Substitutions in a helical minibinder against FliE

The target was the flagellar hook-basal body protein FliE from Thermodesulfobium: MKPIEPINSNLNPISLSNQAKPTSSFKDALLDFLGNVNTSLKEGDHAAEQLAAGQIDLPTALIKQEDAVLSMQLLMSVRNELIGAYQDLSRIIT

The starting design was a 91-residue minibinder: SEEAAEILGDFREAFLELLERLRPIIERRARGGPAAEALRNLHEAMLEDAPEDFEEIREESGDDPEVVVAALRDFFEPTLDVFEEFAEARR

Predicted starting complex, target first:
Amino acid sequence: MKPIEPINSNLNPISLSNQAKPTSSFKDALLDFLGNVNTSLKEGDHAAEQLAAGQIDLPTALIKQEDAVLSMQLLMSVRNELIGAYQDLSRIIT
Amino acid sequence: SEEAAEILGDFREAFLELLERLRPIIERRARGGPAAEALRNLHEAMLEDAPEDFEEIREESGDDPEVVVAALRDFFEPTLDVFEEFAEARR
Repeated sequence: MKPIEPINSNLNPISLSNQAKPTSSFKDALLDFLGNVNTSLKEGDHAAEQLAAGQIDLPTALIKQEDAVLSMQLLMSVRNELIGAYQDLSRIIT
Repeated sequence: SEEAAEILGDFREAFLELLERLRPIIERRARGGPAAEALRNLHEAMLEDAPEDFEEIREESGDDPEVVVAALRDFFEPTLDVFEEFAEARR
């Protein structure tokens, strides 16, 4: 049986932390924020299917969908502020 | 060394202004789902850890403006790498 490598996995966060240098707490907190946004979006996408399958009740499905909308709004707001700040900060350090 | 100190001071002020612009976004989402809580933690980490990071940059850079610029780039550039990695992972 020949080995199958269907995809080149994206860089593993564990591989990045292999470095002996401490990482910035800002980067770690940002990754946590993005991870929570991603989870919330995925749960909102699946809430209707879970409700139809009887896996969750209606109030739970509505909360998951509301959380997904709020998470998208948070993501866009933070992205806009960071892009603006990057432009300002780049002028200082260029 | 006045140049190095001025660059670091200007960057610090711009970074603090970014923190103040994020505050209303957090307050508008007071309900506190997991993403909102993570954003609040990010904001507090920036407030608590950034002064120590800037002090470390000042101590390591001495009075060389070029070294200060490189250190500030290393402080902020990972933010952009994270956003690019997030966008690529969604492909």

The binder's three helices lay against a largely hydrophobic, helical site, with target F26, L30, F33 and L34 in one stretch and target L75, V78, L82, Y86, L89 and I93 in another. All structures and outcomes below are a model's predictions and were not verified by experiment. Each trial was compared with the parent sequence, the best design up to that point. Substituted residues belong to the binder, and their contact partners to the target.

Trial 1 was D49A+L72V+L80N. In helix 2, D49 had hydrogen-bonded to target S25, while in helix 3, L72 rested on target I93 and L80 on target Y86. The variant ranked lower. The model could not place it reliably, perhaps because a polar anchor and hydrophobic packing were weakened together.

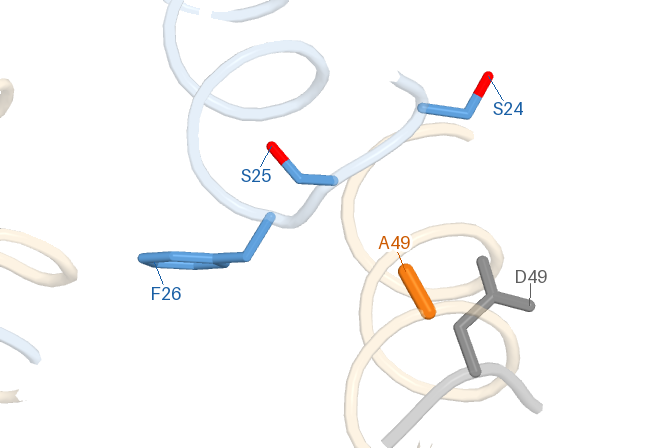
D49A beside target S24, S25 and F26, with the old side chain gray, the new one orange and the target blue, as in all close-ups. In every panel, a dashed line is a polar contact in that particular model; the text follows the consensus of the predictions, so the two can differ.

Trial 2, V69K, replaced a helix 3 valine that touched target I93. Predicted affinity rose sharply, and the variant became the parent sequence. The lysine kept that contact and added a hydrogen bond to the backbone of target T94. Its long chain probably let it pack while its amine reached the target's C-terminus.

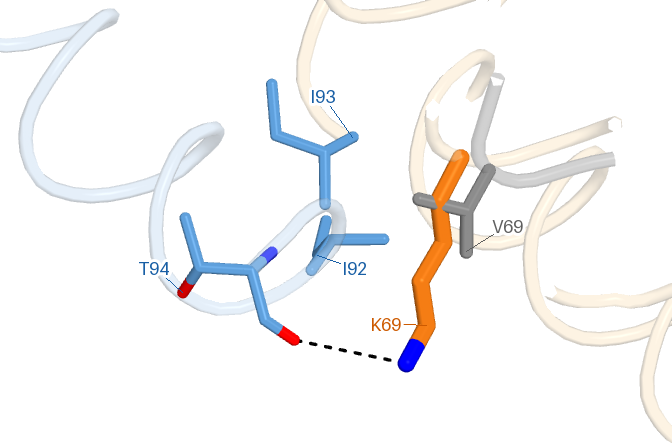
V69K with target I92, I93 and T94.

Trial 3, F75M+F83Y, altered two helix 3 phenylalanines. F75 had met target S24 and F26, and F83 sat among target L30, F33, L34, L75, V78, R79 and L82. The variant was predicted to bind more weakly. M75 found no stable partner and Y83 retained only target L30 and L82, suggesting that a hydroxyl was poorly accommodated in this greasy pocket.

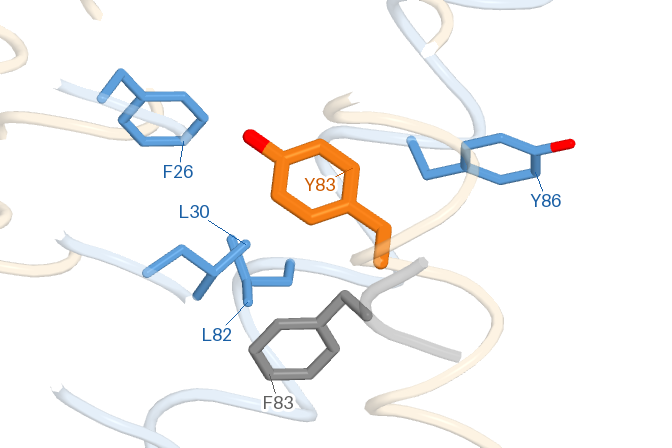
F83Y with target F26, L30, L82 and Y86, the old binder superposed on the new pose.

Trial 4 was F15H+R29D+F86W. From helix 1, F15 had contacted target F26 and R29 target L70, while F86 in helix 3 covered target L34, V37, N38 and L75. Predicted affinity decreased. W86 gained target L41 and a hydrogen bond to target N38, but H15 lost its contact and D29 only grazed target L74. The helix 1 losses may have outweighed those gains.

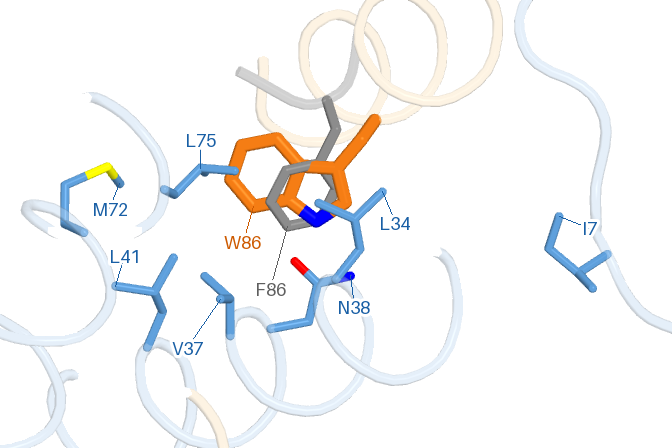
F86W near target L34, V37, N38, L41 and L75.

In trial 5, L22H+D49G+K69M, the original residues had touched target V78 and E81 (L22, helix 1), S25 (D49), and I93 and T94 (K69). The variant ranked far lower, and no reliable complex emerged. Histidine is more polar than leucine, glycine destabilizes helices and methionine lacks lysine's amine, so any of them could have contributed.

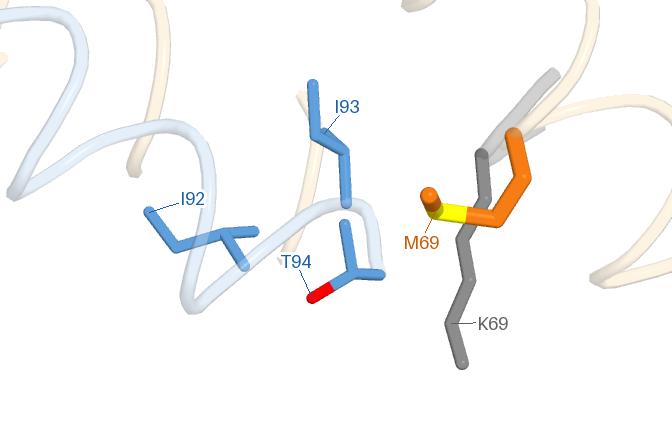
K69M with target I92, I93 and T94, the variant superposed on the earlier pose.

Trial 6, A71L+R73L+F86V, lay within helix 3. A71 had no lasting target contact, R73 packed against target I93 and hydrogen-bonded to its backbone, and F86 covered the patch around target L34. By the model, the variant was less likely to bind. L71 remained unengaged, L73 scarcely reached target I93, and V86 kept target L34 and L75. A looser hold on the target's C-terminus was one plausible cause.

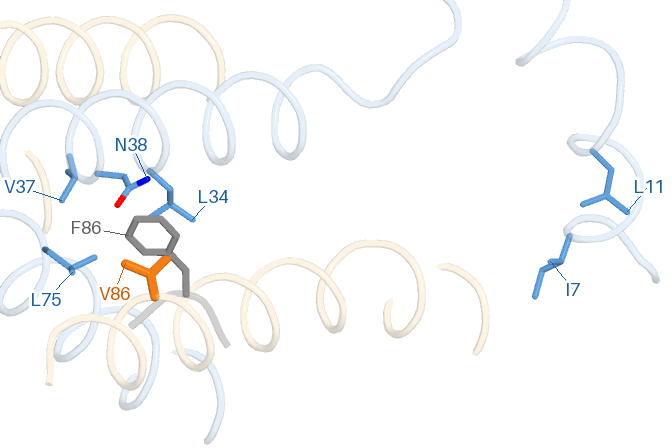
F86V near target L34, V37, N38 and L75.

Trial 7, A36R+V82M, enlarged peripheral residues: A36 in helix 2 had brushed target L74, and V82 in helix 3 target L31 and L34. Predicted affinity was essentially unchanged, and the parent sequence was retained. R36 stayed marginal, and the packing of M82 against target L30 and L31 brought no evident net benefit.

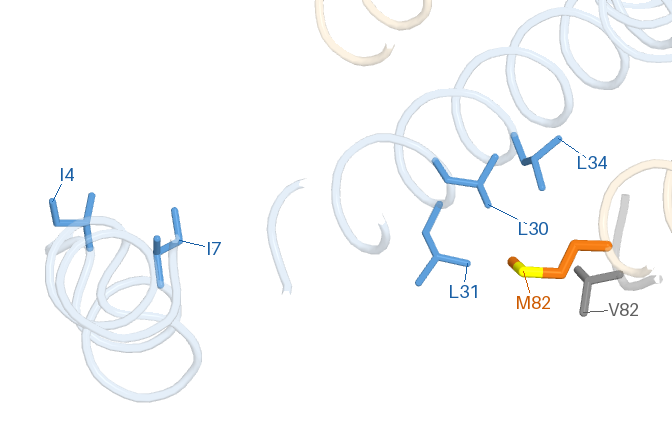
V82M with target L30, L31 and L34.

Trial 8 was P34R+D53I, both in helix 2. P34 had lightly touched target N36 and S40, and D53 had hydrogen-bonded to target S25. The variant was predicted to bind more tightly and became the parent sequence. R34 packed against target N36 and T39 and formed a salt bridge with target E43, while I53 met target P22. Either the charge pair or the new nonpolar contact may have been responsible.

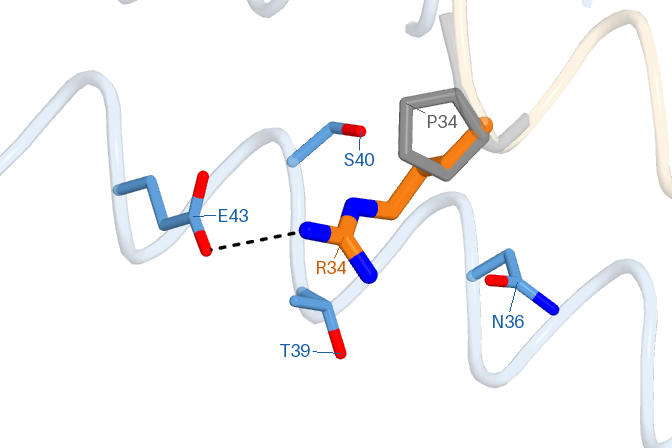
P34R with target N36, T39, S40 and E43.

Trial 9, D49E+A50R+F54I, also concerned helix 2, where D49 bonded to target S25 and neither A50 nor F54 consistently touched the target. Predicted affinity fell. E49 kept the bond and reached target F26, while R50 and I54 stayed unengaged. These contacts did not explain the decline, which may have arisen within the binder's own fold.

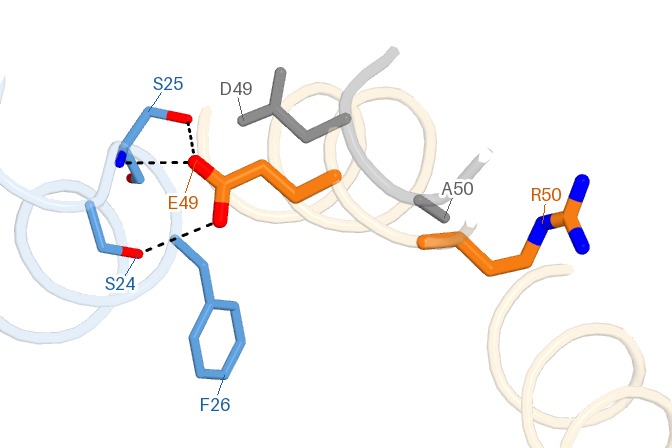
D49E and A50R near target S24, S25 and F26.

Trial 10 was L18E+F75L+F83M. L18 in helix 1 had lain on target E81, L82 and A85, F75 on target F26, and F83 in its pocket. Predicted affinity decreased steeply. The binder shifted, L75 moved to target T23, and M83 kept only target L82. E18 sat near target E81 and D88, so charge repulsion probably compounded the lost aromatic packing.

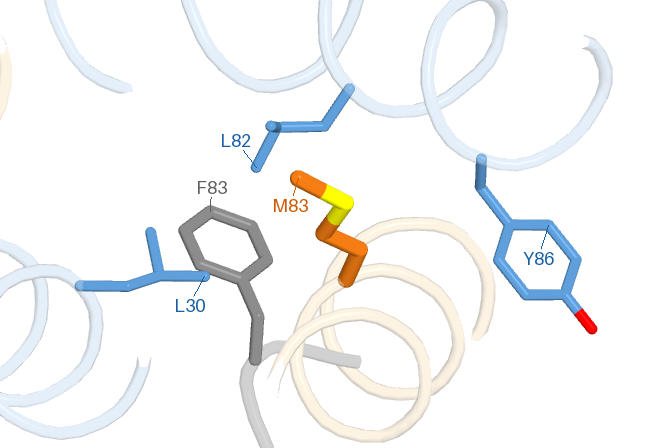
F83M with target L30, L82 and Y86, the old binder superposed on the new pose.

In trial 11, L22I+R91L, L22 had packed against target V78 and E81, and the terminal R91 lay near the like-charged target R79. The variant ranked about level and was not adopted. L91 packed against target M76 and R79, whereas I22 only skimmed target E81, so a gain and a loss may have cancelled.

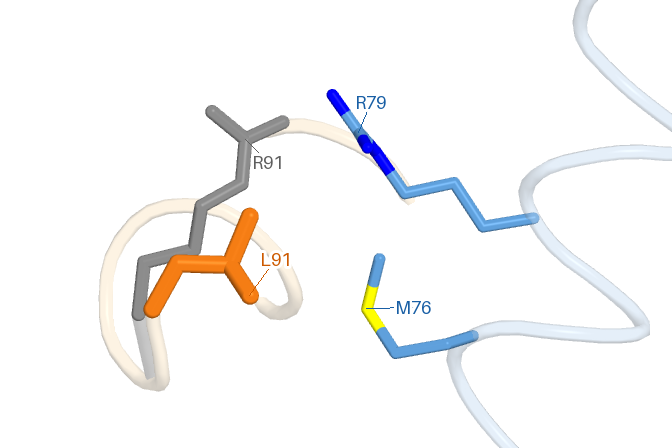
R91L with target M76 and R79.

Trial 12, F11L+L18M+F83M, involved F11 of helix 1, which touched target L89 and I93, together with L18 on target E81, L82 and A85, and the pocket residue F83. The variant was predicted to bind much more weakly. L11 kept its partners and added target I92, but M18 retained only target A85, and M83 lost target L30, F33 and L34. Methionine apparently could not span the pocket as the ring had.

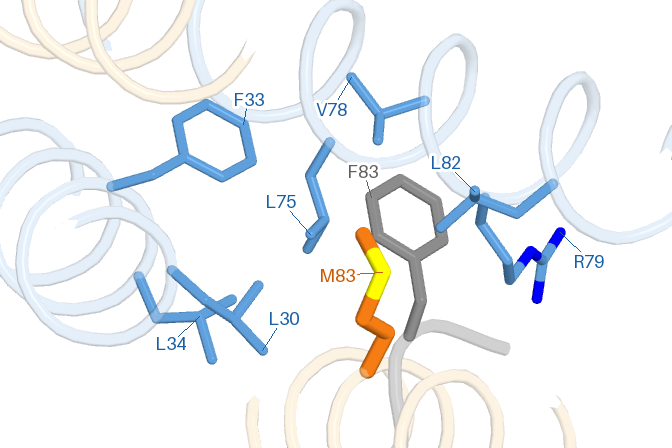
F83M among target L30, F33, L34, L75, V78, R79 and L82.

Trial 13 was L80I+E84D+F86V, in helix 3. L80 had touched target L82 and Y86, E84 paired with target R79, and F86 covered target L34, V37, N38 and L75. Predicted affinity increased, giving a new parent sequence. I80 added target I83, D84 packed against target R79 while keeping the salt bridge, and V86 gave up target V37. The smaller side chains may have let the helix seat closer. F86V had also featured in the lower-ranked trial 6, so it could not be credited alone.

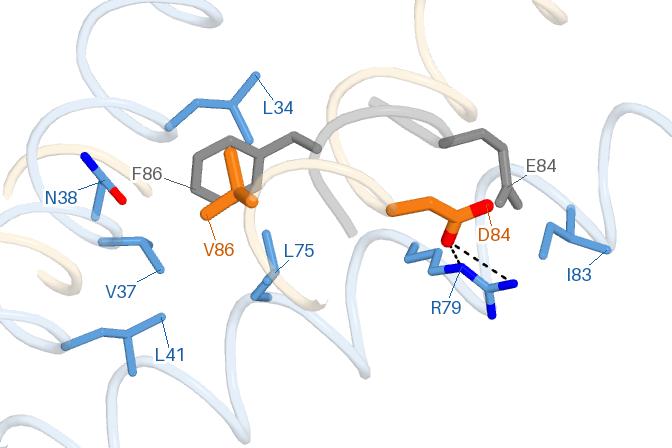
F86V and E84D near target L34, V37, N38, L75, R79 and I83.

Trial 14 was L22F+D49S+R73N. L22 had contacted target V78 and E81, R73 now rested on target Y86, and D49 hydrogen-bonded to target S25 and the backbone of S25 and F26. The variant ranked lower. F22 kept only target V78, N73 bonded to target Y86, and S49 switched to the backbone of target P22. Serine was probably a poor replacement for a carboxylate that accepted several bonds.

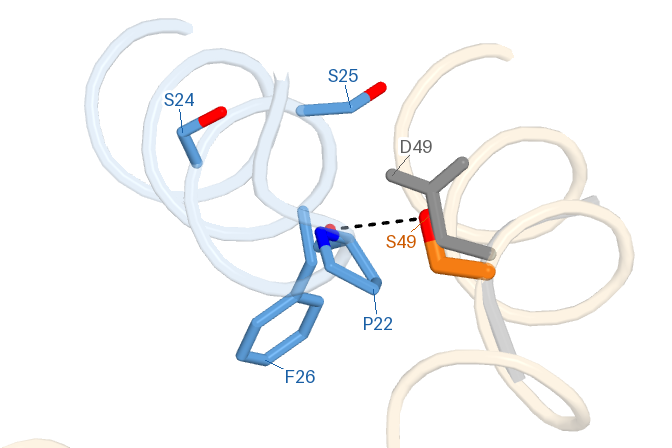
D49S with target P22, S24, S25 and F26.

Trial 15, F76W+V86H+R90H, changed helix 3. F76 had packed against target A85, Y86 and L89, and V86 against target L34, N38 and L75. R90 lay on target L41 and M72 and paired with target D45. Predicted affinity fell. W76 traded target A85 for I93, H86 lost target N38, and H90 bonded to N38 but lacked the salt bridge. Added bulk, or a polar ring against leucines, may have fitted poorly.

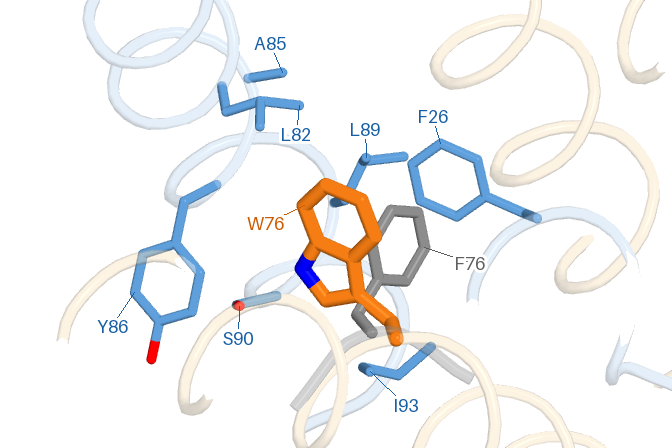
F76W near target A85, Y86, L89 and I93, the old binder superposed on the new pose.

Trial 16, R90K, replaced only the arginine contacting target L41, D45 and M72. Predicted affinity barely moved, and the parent sequence stood. K90 made just glancing contact with target D45, suggesting that the arginine's packing and close pairing were dispensable, at least with the charge preserved.

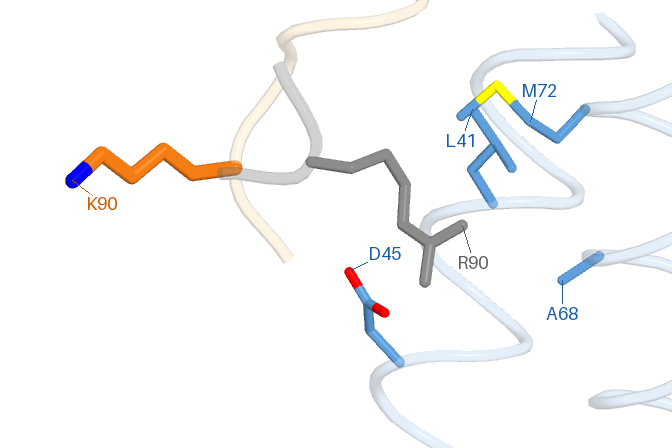
R90K with target L41, D45, A68 and M72.

Trial 17 was D49N+K69L+E77A. D49 had bonded to target S25 and F26, K69 touched target I93, and E77 in helix 3 hydrogen-bonded to target Y86. The model judged the variant far less likely to bind. L69 still touched target I93, but N49 moved to target P22 and A77 had no steady partner. Losing polar anchors in separate places was the likely cause.

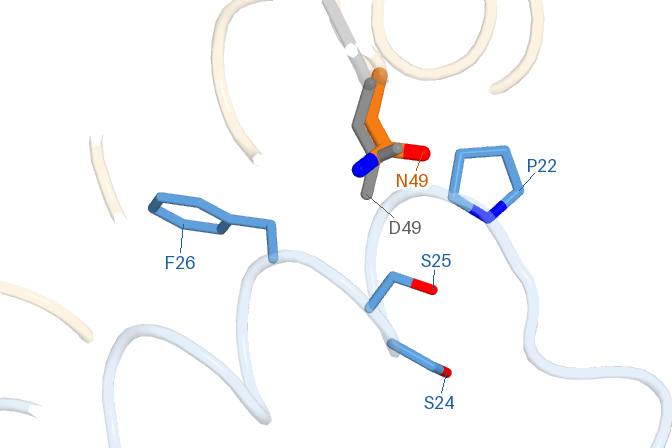
D49N with target P22, S24, S25 and F26.

The best design came from trial 13, carried V69K+P34R+D53I+L80I+E84D+F86V, and ranked far above the start, with a confidently modelled interface: SEEAAEILGDFREAFLELLERLRPIIERRARGGRAAEALRNLHEAMLEDAPEIFEEIREESGDDPEVVKAALRDFFEPTIDVFDEVAEARR

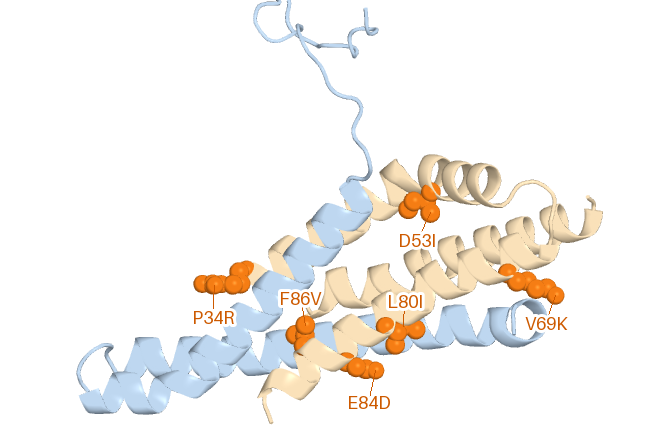
The final complex, with the target pale blue, the binder pale orange and side chains that differ from the start as orange spheres.

Overall, the predictions favored a hydrophobic center with polar anchors around it. Binder F83 filled the pocket between target L30, F33, L34, V78 and L82, supported by binder L39 and L42 on target F33, F76 and I80 on target Y86, and L18 and L22 beside target E81. At the edges, they favored binder K69 near the target's C-terminus, D49 at target S25 and F26, R34 opposite target E43, and D84 opposite target R79. Binder position 86 accepted valine, and position 90 arginine or lysine.

The predictions argued against tyrosine or methionine at binder position 83, an acid at 18, a nonpolar replacement for K69, and any tested replacement for D49. These changes always came with other substitutions, so their individual costs remained inferences.